Interviewer: The target is a DUF1934 domain-containing protein from Fructilactobacillus lindneri: MALKLNHKITGLRRQEMDKKKRGQKISVVIDTQITQEQQSEKHHFAETGQLINIKENWYIRFVEHSETGEVPVTFRVDDSHEVRLTRKAESQLNLLFKQDEKTDNYYVTPYGTMNITVFASKVDAMIDVKNTSGQIEVSYQIITDGETVGNYQIKLHFNA

The starting minibinder is: NRLRRIFEKIVRRLGVDKGLITEEEADEMMEYVDEELKKLSDEEKEEFMEKAKRKAGAIILKRELRVSGIA

Predicted complex (target, then binder):
């Protein structure tokens, strides 16, 4: 009786710990729009990934599949609804989006690290924990050396 | 020369390997770079290298963002 009860309680705790460490499985749909030098492109991605909570931060992780390989991508949403994007290809991109603010970020390439400035005109994030669903929308501009590189929009939706 | 070697890596890996320019165009660019580098002092070469790294980084970033759109 006591041994079976202890085993059941221990098993439940391990399942909960495993979900926290690995996160909850989600389907992620991402739509992007890129405008560079007055030319626009759109992309659509559908991936599986994980929703992970660590303290006040929520992480949406997936792997972007492209002709050049698999690229880990992470979106972090904090309790101030600021969004951080990390994309780890051969180059490493780490962008912080703050509504109506410029941020200084870095871009790491095999040839060196450069500072890039991001101005986000829209940063919207909503996570429905109960239903394991949500969305992120960011509209931003990237600036280097005082010149606009381009204007970008990301719309991400996820669900269980 | 270290600066020249860095420039050539940029031109060939970012341009030729990515299909943005031909090998012949890369060779012509390197000849121009060689002539311009001869005109610079050591201090001017360092400033030129920093500017060139930022420009190359912007080109790589533009291409990555256009292909992926995620970031």
């Amino acid at each position: 009786m006591a041994l079976k009860l202890n085993h059941k309680i221990t098993g439940l705790r391990r399942q909960e710990m495993d979900k926290k460490k690995r996160g909850q499985k989600i389907s992620v749909v991402i739509d992007t729009q890129i405008t560079q030098e007055q030319q626009s492109e759109k992309h659509h991605f559908a991936e599986t990934g994980q929703l992970i909570n660590i303290k006040e931060n929520w992480y949406i992780r997936f792997v972007e599949h492209s002709e050049t390989g698999e690229v880990p991508v992470t979106f972090r949403v904090d309790d101030s609804h600021e969004v951080r994007l990390t994309r780890k290809a051969e180059s490493q991109l780490n962008l912080l989006f703050k509504q109506d603010e410029k941020t200084d970020n870095y871009y790491v390439t095999p040839y060196g690290t450069m500072n890039i400035t991001v101005f986000a005109s829209k940063v919207d994030a909503m996570i429905d924990v109960k239903n394991t669903s949500g969305q992120i929308e960011v509209s931003y501009q990237i600036i280097t050396d005082g010149e606009t590189v381009g204007n970008y929009q990301i719309k991400l939706h996820f669900n269980a | 020369n270290r600066l020249r070697r860095i420039f050539e890596k940029i031109v060939r890996r970012l341009g030729v390997d990515k299909g943005l320019i031909t090998e012949e165009e890369a060779d012509e660019m390197m000849e121009y770079v060689d002539e311009e580098l001869k005109k610079l002092s050591d201090e001017e070469k360092e400033e030129f290298m920093e500017k060139a790294k930022r420009k190359a980084g912007a080109i790589i970033l533009k291409r990555e963002l256009r292909v992926s759109g995620i970031a």

Where do they meet?

Designer: Mainly on the target's strands, where hydrophobic residues such as F45, L93 and Y152 lie among polar ones such as Q36 and R87. The binder's third helix and tail rest there, while its first helix meets Y111 on a target loop. Every structure and outcome here is computed, not measured.

Interviewer: What does L14E do, in the first helix?

Designer: L14 only grazes target Y111, and predicted binding is essentially unchanged. Glutamate rests against that ring, while binder K62 loses its packing with target Q36. We keep the starting sequence as the working design.

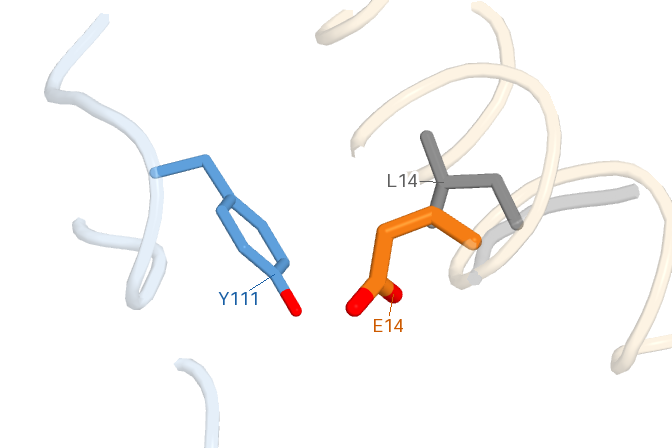
L14E beside target Y111, with the old side chain gray, the new one orange and target residues blue. Each close-up shows one of several predicted models, with close polar atoms joined by dashes; a bond that most other predictions lack is treated as absent in the text.

Interviewer: And the opposite charge, L14K?

Designer: Replacing that same lightly touching leucine makes no appreciable difference in silico. Lysine reaches target P110, and binder G69 gains a backbone hydrogen bond to target T32. Tolerance of either charge suggests an exposed position. Leucine stays.

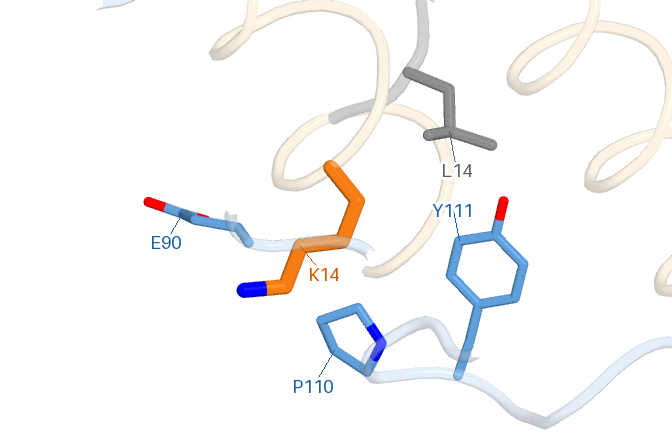
L14K near target E90, P110 and Y111, with the old binder laid onto the new pose.

Interviewer: What about L65F+R66Y in the third helix?

Designer: L65 lies against target Y152, while R66 hydrogen-bonds to the target's Q36 and H43 and leans on E41. Predicted affinity decreases, and the binder has no reliable placement. Crowding or lost polar contacts could be responsible, but this round cannot separate the substitutions.

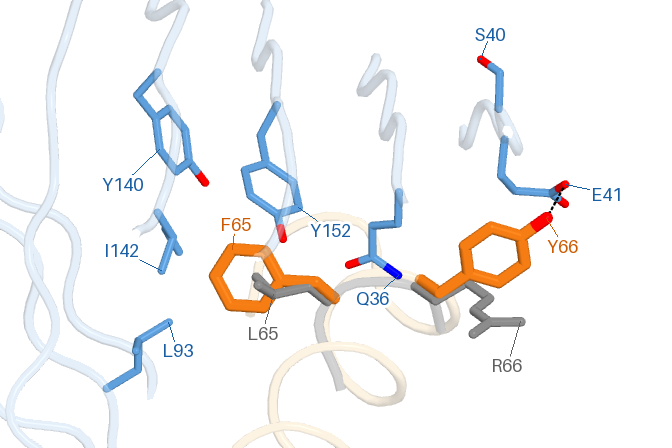
L65F+R66Y near target Q36, E41, L93 and Y152.

Interviewer: How does I70Y fare in the tail?

Designer: I70 nestles among the target's I30, F45, F62, V73 and F75. The variant underperforms in silico, leaving its binding mode uncertain. Tyrosine may be too bulky or polar for that greasy pocket.

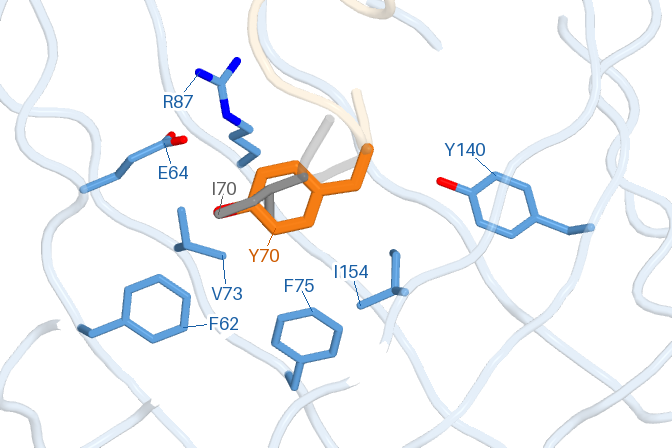
I70Y near target F62, V73 and F75.

Interviewer: And I60L?

Designer: I60 brushes the target's S91, Y107 and Y111. Predicted affinity holds about level. Leucine meets target T109 and binder R13 forms a salt bridge with target E90, but binder K62 loses packing with Q36. These shifts may offset each other, and isoleucine stays.

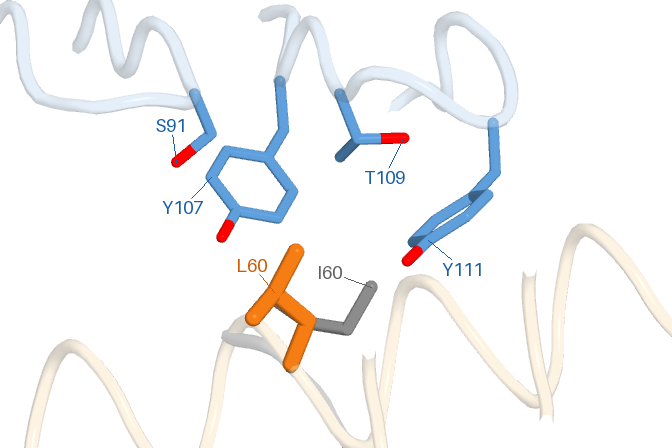
I60L among target S91, Y107, T109 and Y111.

Interviewer: What happens with K9A?

Designer: K9 lies against target Y111, and shortening it leaves predicted binding much the same. Alanine hardly reaches the ring, so the lysine's contact probably contributes little. The working design stands.

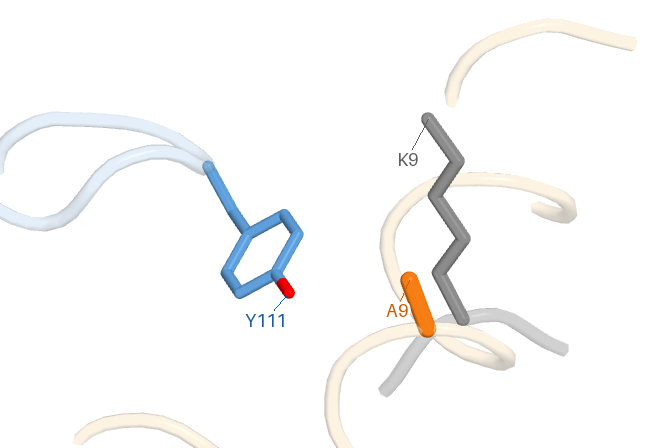
K9A beside target Y111.

Interviewer: How about I70E?

Designer: This replaces the isoleucine in the target's F45 and F62 pocket. Predicted binding is reduced, and no dependable arrangement emerges. Burying a carboxylate means stripping away its water, a cost these hydrophobic walls probably cannot repay.

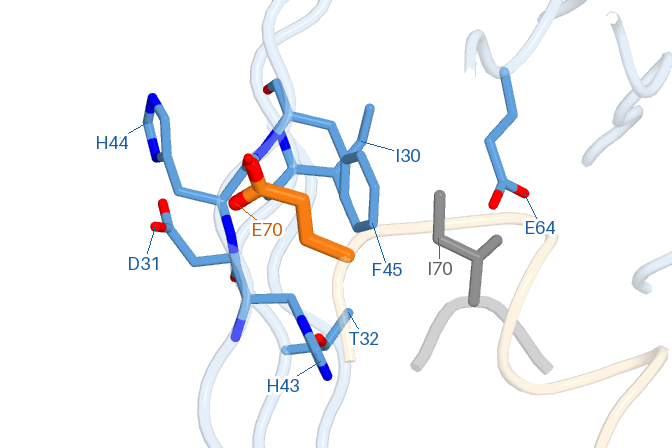
I70E near target I30, H43 and F45, with the variant laid onto the earlier design's pose.

Interviewer: What does A56V do?

Designer: A56, in the third helix, has no consistent contact with the target. The variant outperforms the working design in silico and replaces it. Valine makes no lasting contact either. Binder L14 gains target T109, while binder I70 loses V73 and F75. The contacts don't explain the gain, though altered packing within the binder might.

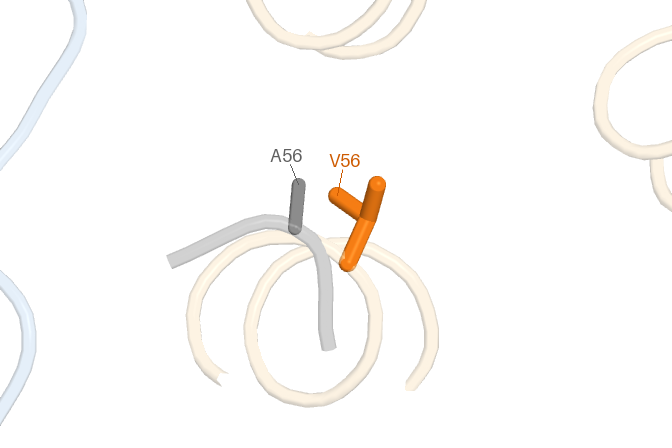
A56V, with no target residue close enough to draw.

Interviewer: And L65I on that background?

Designer: L65 touches target Y152. Predicted affinity increases, so this substitution is carried forward too. Isoleucine keeps Y152 and adds target I34. It is the same size as leucine but branches nearer the backbone, which seems to fit this hydrophobic patch better.

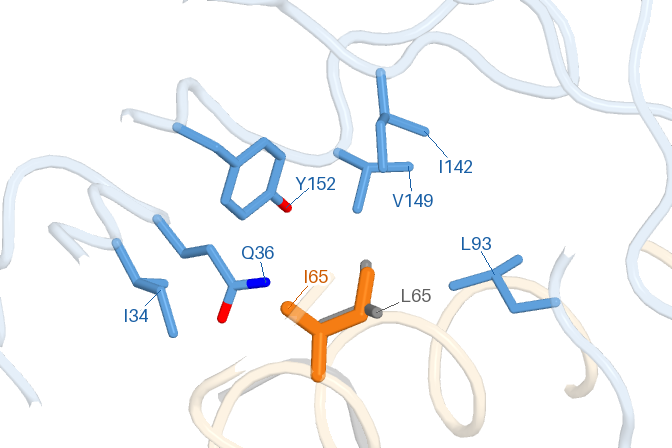
L65I near target I34, I142 and Y152.

Interviewer: What about R13K?

Designer: R13, in the first helix, rests on target Y111. Predicted binding is effectively unchanged. Lysine makes the same contact, suggesting that arginine's particular head group is unnecessary. We don't adopt it.

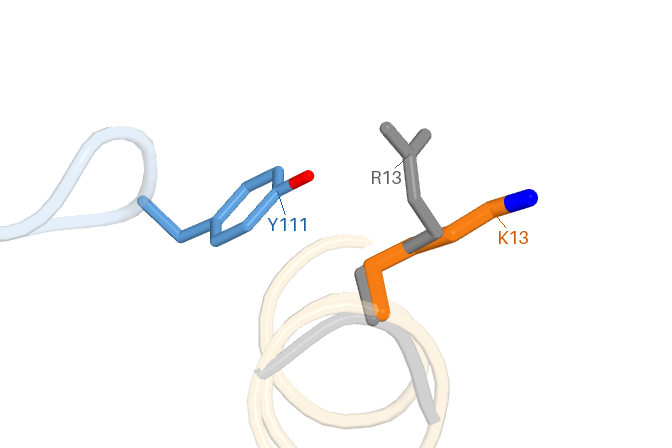
R13K beside target Y111.

Interviewer: And A58D, in the third helix?

Designer: A58 just skims the target's M114 and T144. Predicted affinity decreases sharply, with no trustworthy placement of the binder. Alanine probably occupies a tight, water-poor gap that cannot take a larger, charged group. A light contact need not mean spare room.

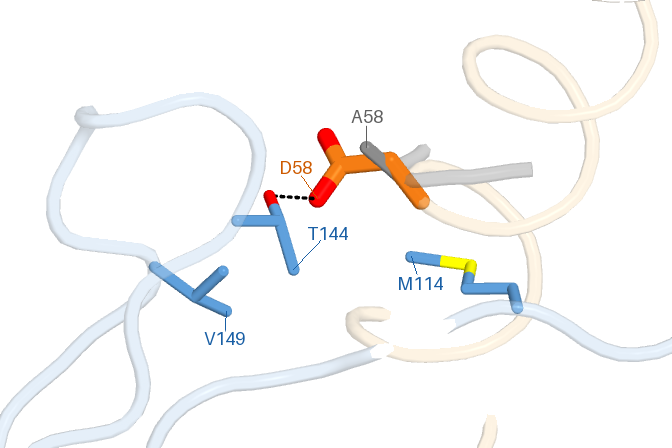
A58D near target M114, T144 and V149.

Interviewer: How does R13H+K62A fare?

Designer: R13 contacts target Y111. K62 lies against the target's Q36, E37 and V149, with a salt bridge to E37 and a backbone hydrogen bond to Q36. Predicted binding is improved, and both substitutions enter the working design.

Histidine keeps Y111, and alanine keeps only the backbone bond. Binder I10 and K53 now meet target M114, and binder A58 settles against T144, although binder R54 loses its salt bridge to D145 and S68 its hydrogen bond to R87. Closer seating of the helices may outweigh those losses, but neither substitution can take the credit alone.

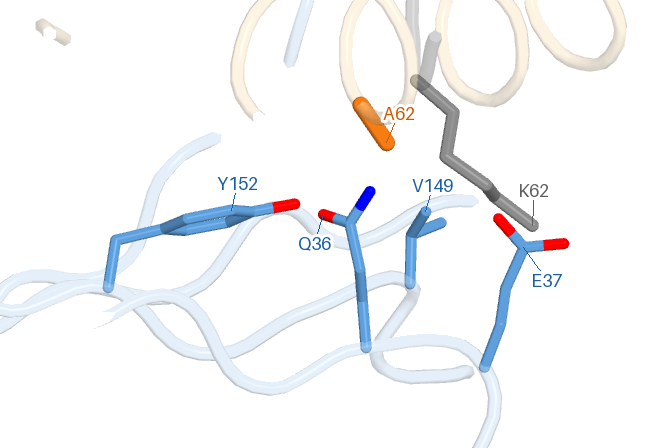
K62A near target Q36, E37 and V149.

Interviewer: What about E64D+I65L?

Designer: Binder E64 forms a salt bridge with target R87 and a hydrogen bond with Y107, while I65 touches the target's I34 and Y152. The pair underperforms in silico. Aspartate keeps Y107 but loses R87, probably for lack of reach, and leucine loses I34. The new packing with target M114 and T144 also goes. Leucine was already the less favored residue at 65, so aspartate's share is unclear.

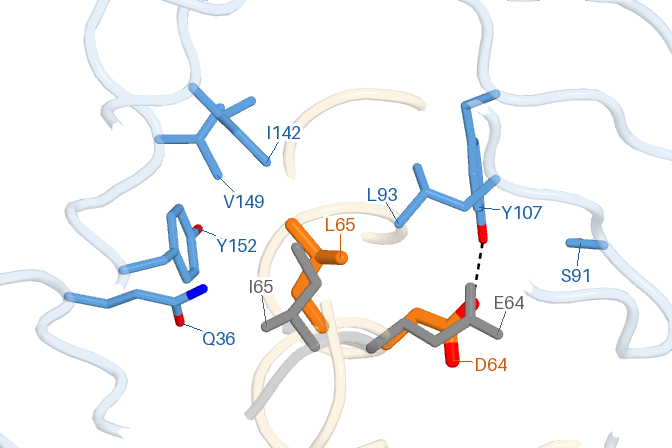
E64D+I65L near target L93, Y107 and Y152.

Interviewer: And H13F+I70L?

Designer: H13 rests on target Y111, and I70 now touches the target's F45, F62 and E64. Predicted binding is reduced. Phenylalanine spreads across the target's E90, T109, P110 and Y111, and leucine trades target E64 for I30 and V73. Meanwhile, binder K18 loses its salt bridge to E90, and binder L14 and K53 lose packing. The first helix may be displaced, but either substitution could be responsible. More contacts do not guarantee a better prediction.

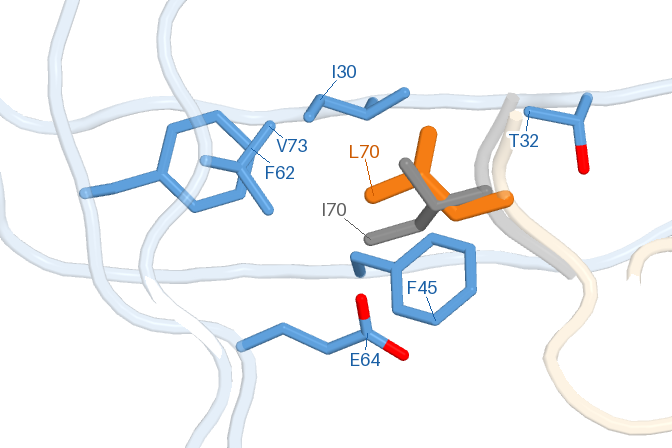
I70L among target I30, F45, F62 and V73.

Interviewer: What does V67E do?

Designer: V67, in the third helix, makes no persistent target contact. Predicted affinity stays about where it was. Glutamate finds no partner and probably faces solvent, though binder I70 regains target V73. Valine remains.

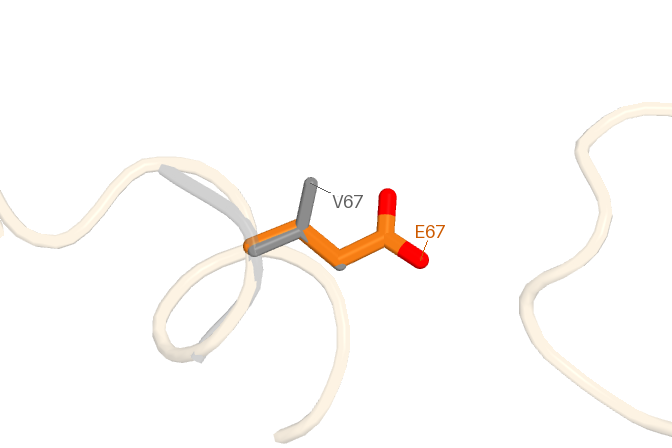
V67E, with no target residue near enough to show.

Interviewer: How about K51L+I65R?

Designer: K51 only brushes target D145, while I65 sits against the target's I34 and Y152. The variant underperforms by a wide margin in silico, and its position on the target is uncertain. Forcing a long, charged arginine into a hydrophobic patch is the likelier cause, but K51L may contribute.

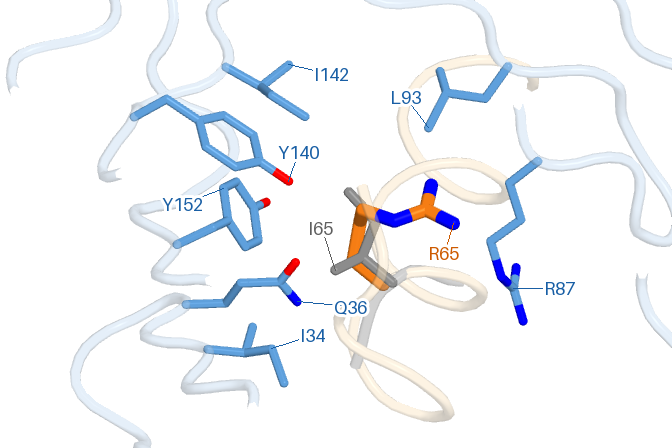
I65R near target I34, R87, L93 and Y152.

Interviewer: And A52R?

Designer: A52, also in the third helix, has no regular target partner. Predicted binding is practically unchanged. Arginine finds none either, so it probably points into water. Alanine stays.

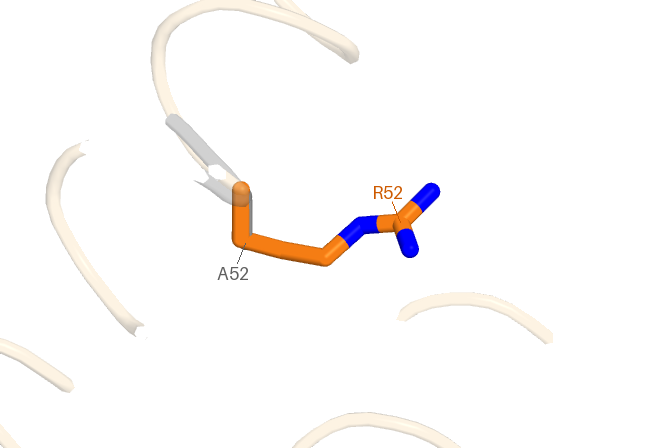
A52R, with no target residue within drawing range.

Interviewer: Which design comes out best overall?

Designer: The one carrying R13H+A56V+L65I+K62A. Its predicted binding is greatly improved over the start, and its interface is modelled with confidence: NRLRRIFEKIVRHLGVDKGLITEEEADEMMEYVDEELKKLSDEEKEEFMEKAKRKVGAIILAREIRVSGIA

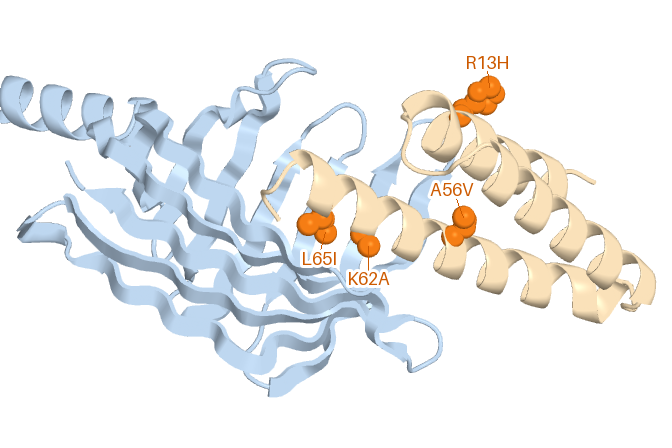
The whole final complex, with the target pale blue, the binder pale orange and side chains that differ from the start as orange spheres.

Interviewer: So what does this target want from a binder?

Designer: The predictions favor aliphatic side chains along its strands. Isoleucine at binder position 65 meets the target's I34 and Y152, and isoleucine at 70 meets F45 and F62. Binder L61, never varied, covers the target's L93, Y107, I116 and I142. Position 58 appears to need something small and uncharged beside target T144.

Around that core, the favored design has glutamate at 64 reaching target R87 and Y107, salt bridges from binder K18 and R63 to target E90 and E37, and backbone hydrogen bonds from its tail to target T32 and Y140. Its first helix lies against target Y111. Valine at 56 helps in silico without a direct contact, and histidine at 13 and alanine at 62 are supported only as a pair.

Binder positions 14, 52 and 67 tolerate charge. The predictions argue against aspartate at 58 and against glutamate or tyrosine at 70. Less certainly, since those substitutions came in pairs, they disfavor an aromatic or charged side chain at 65 and a shorter acid at 64.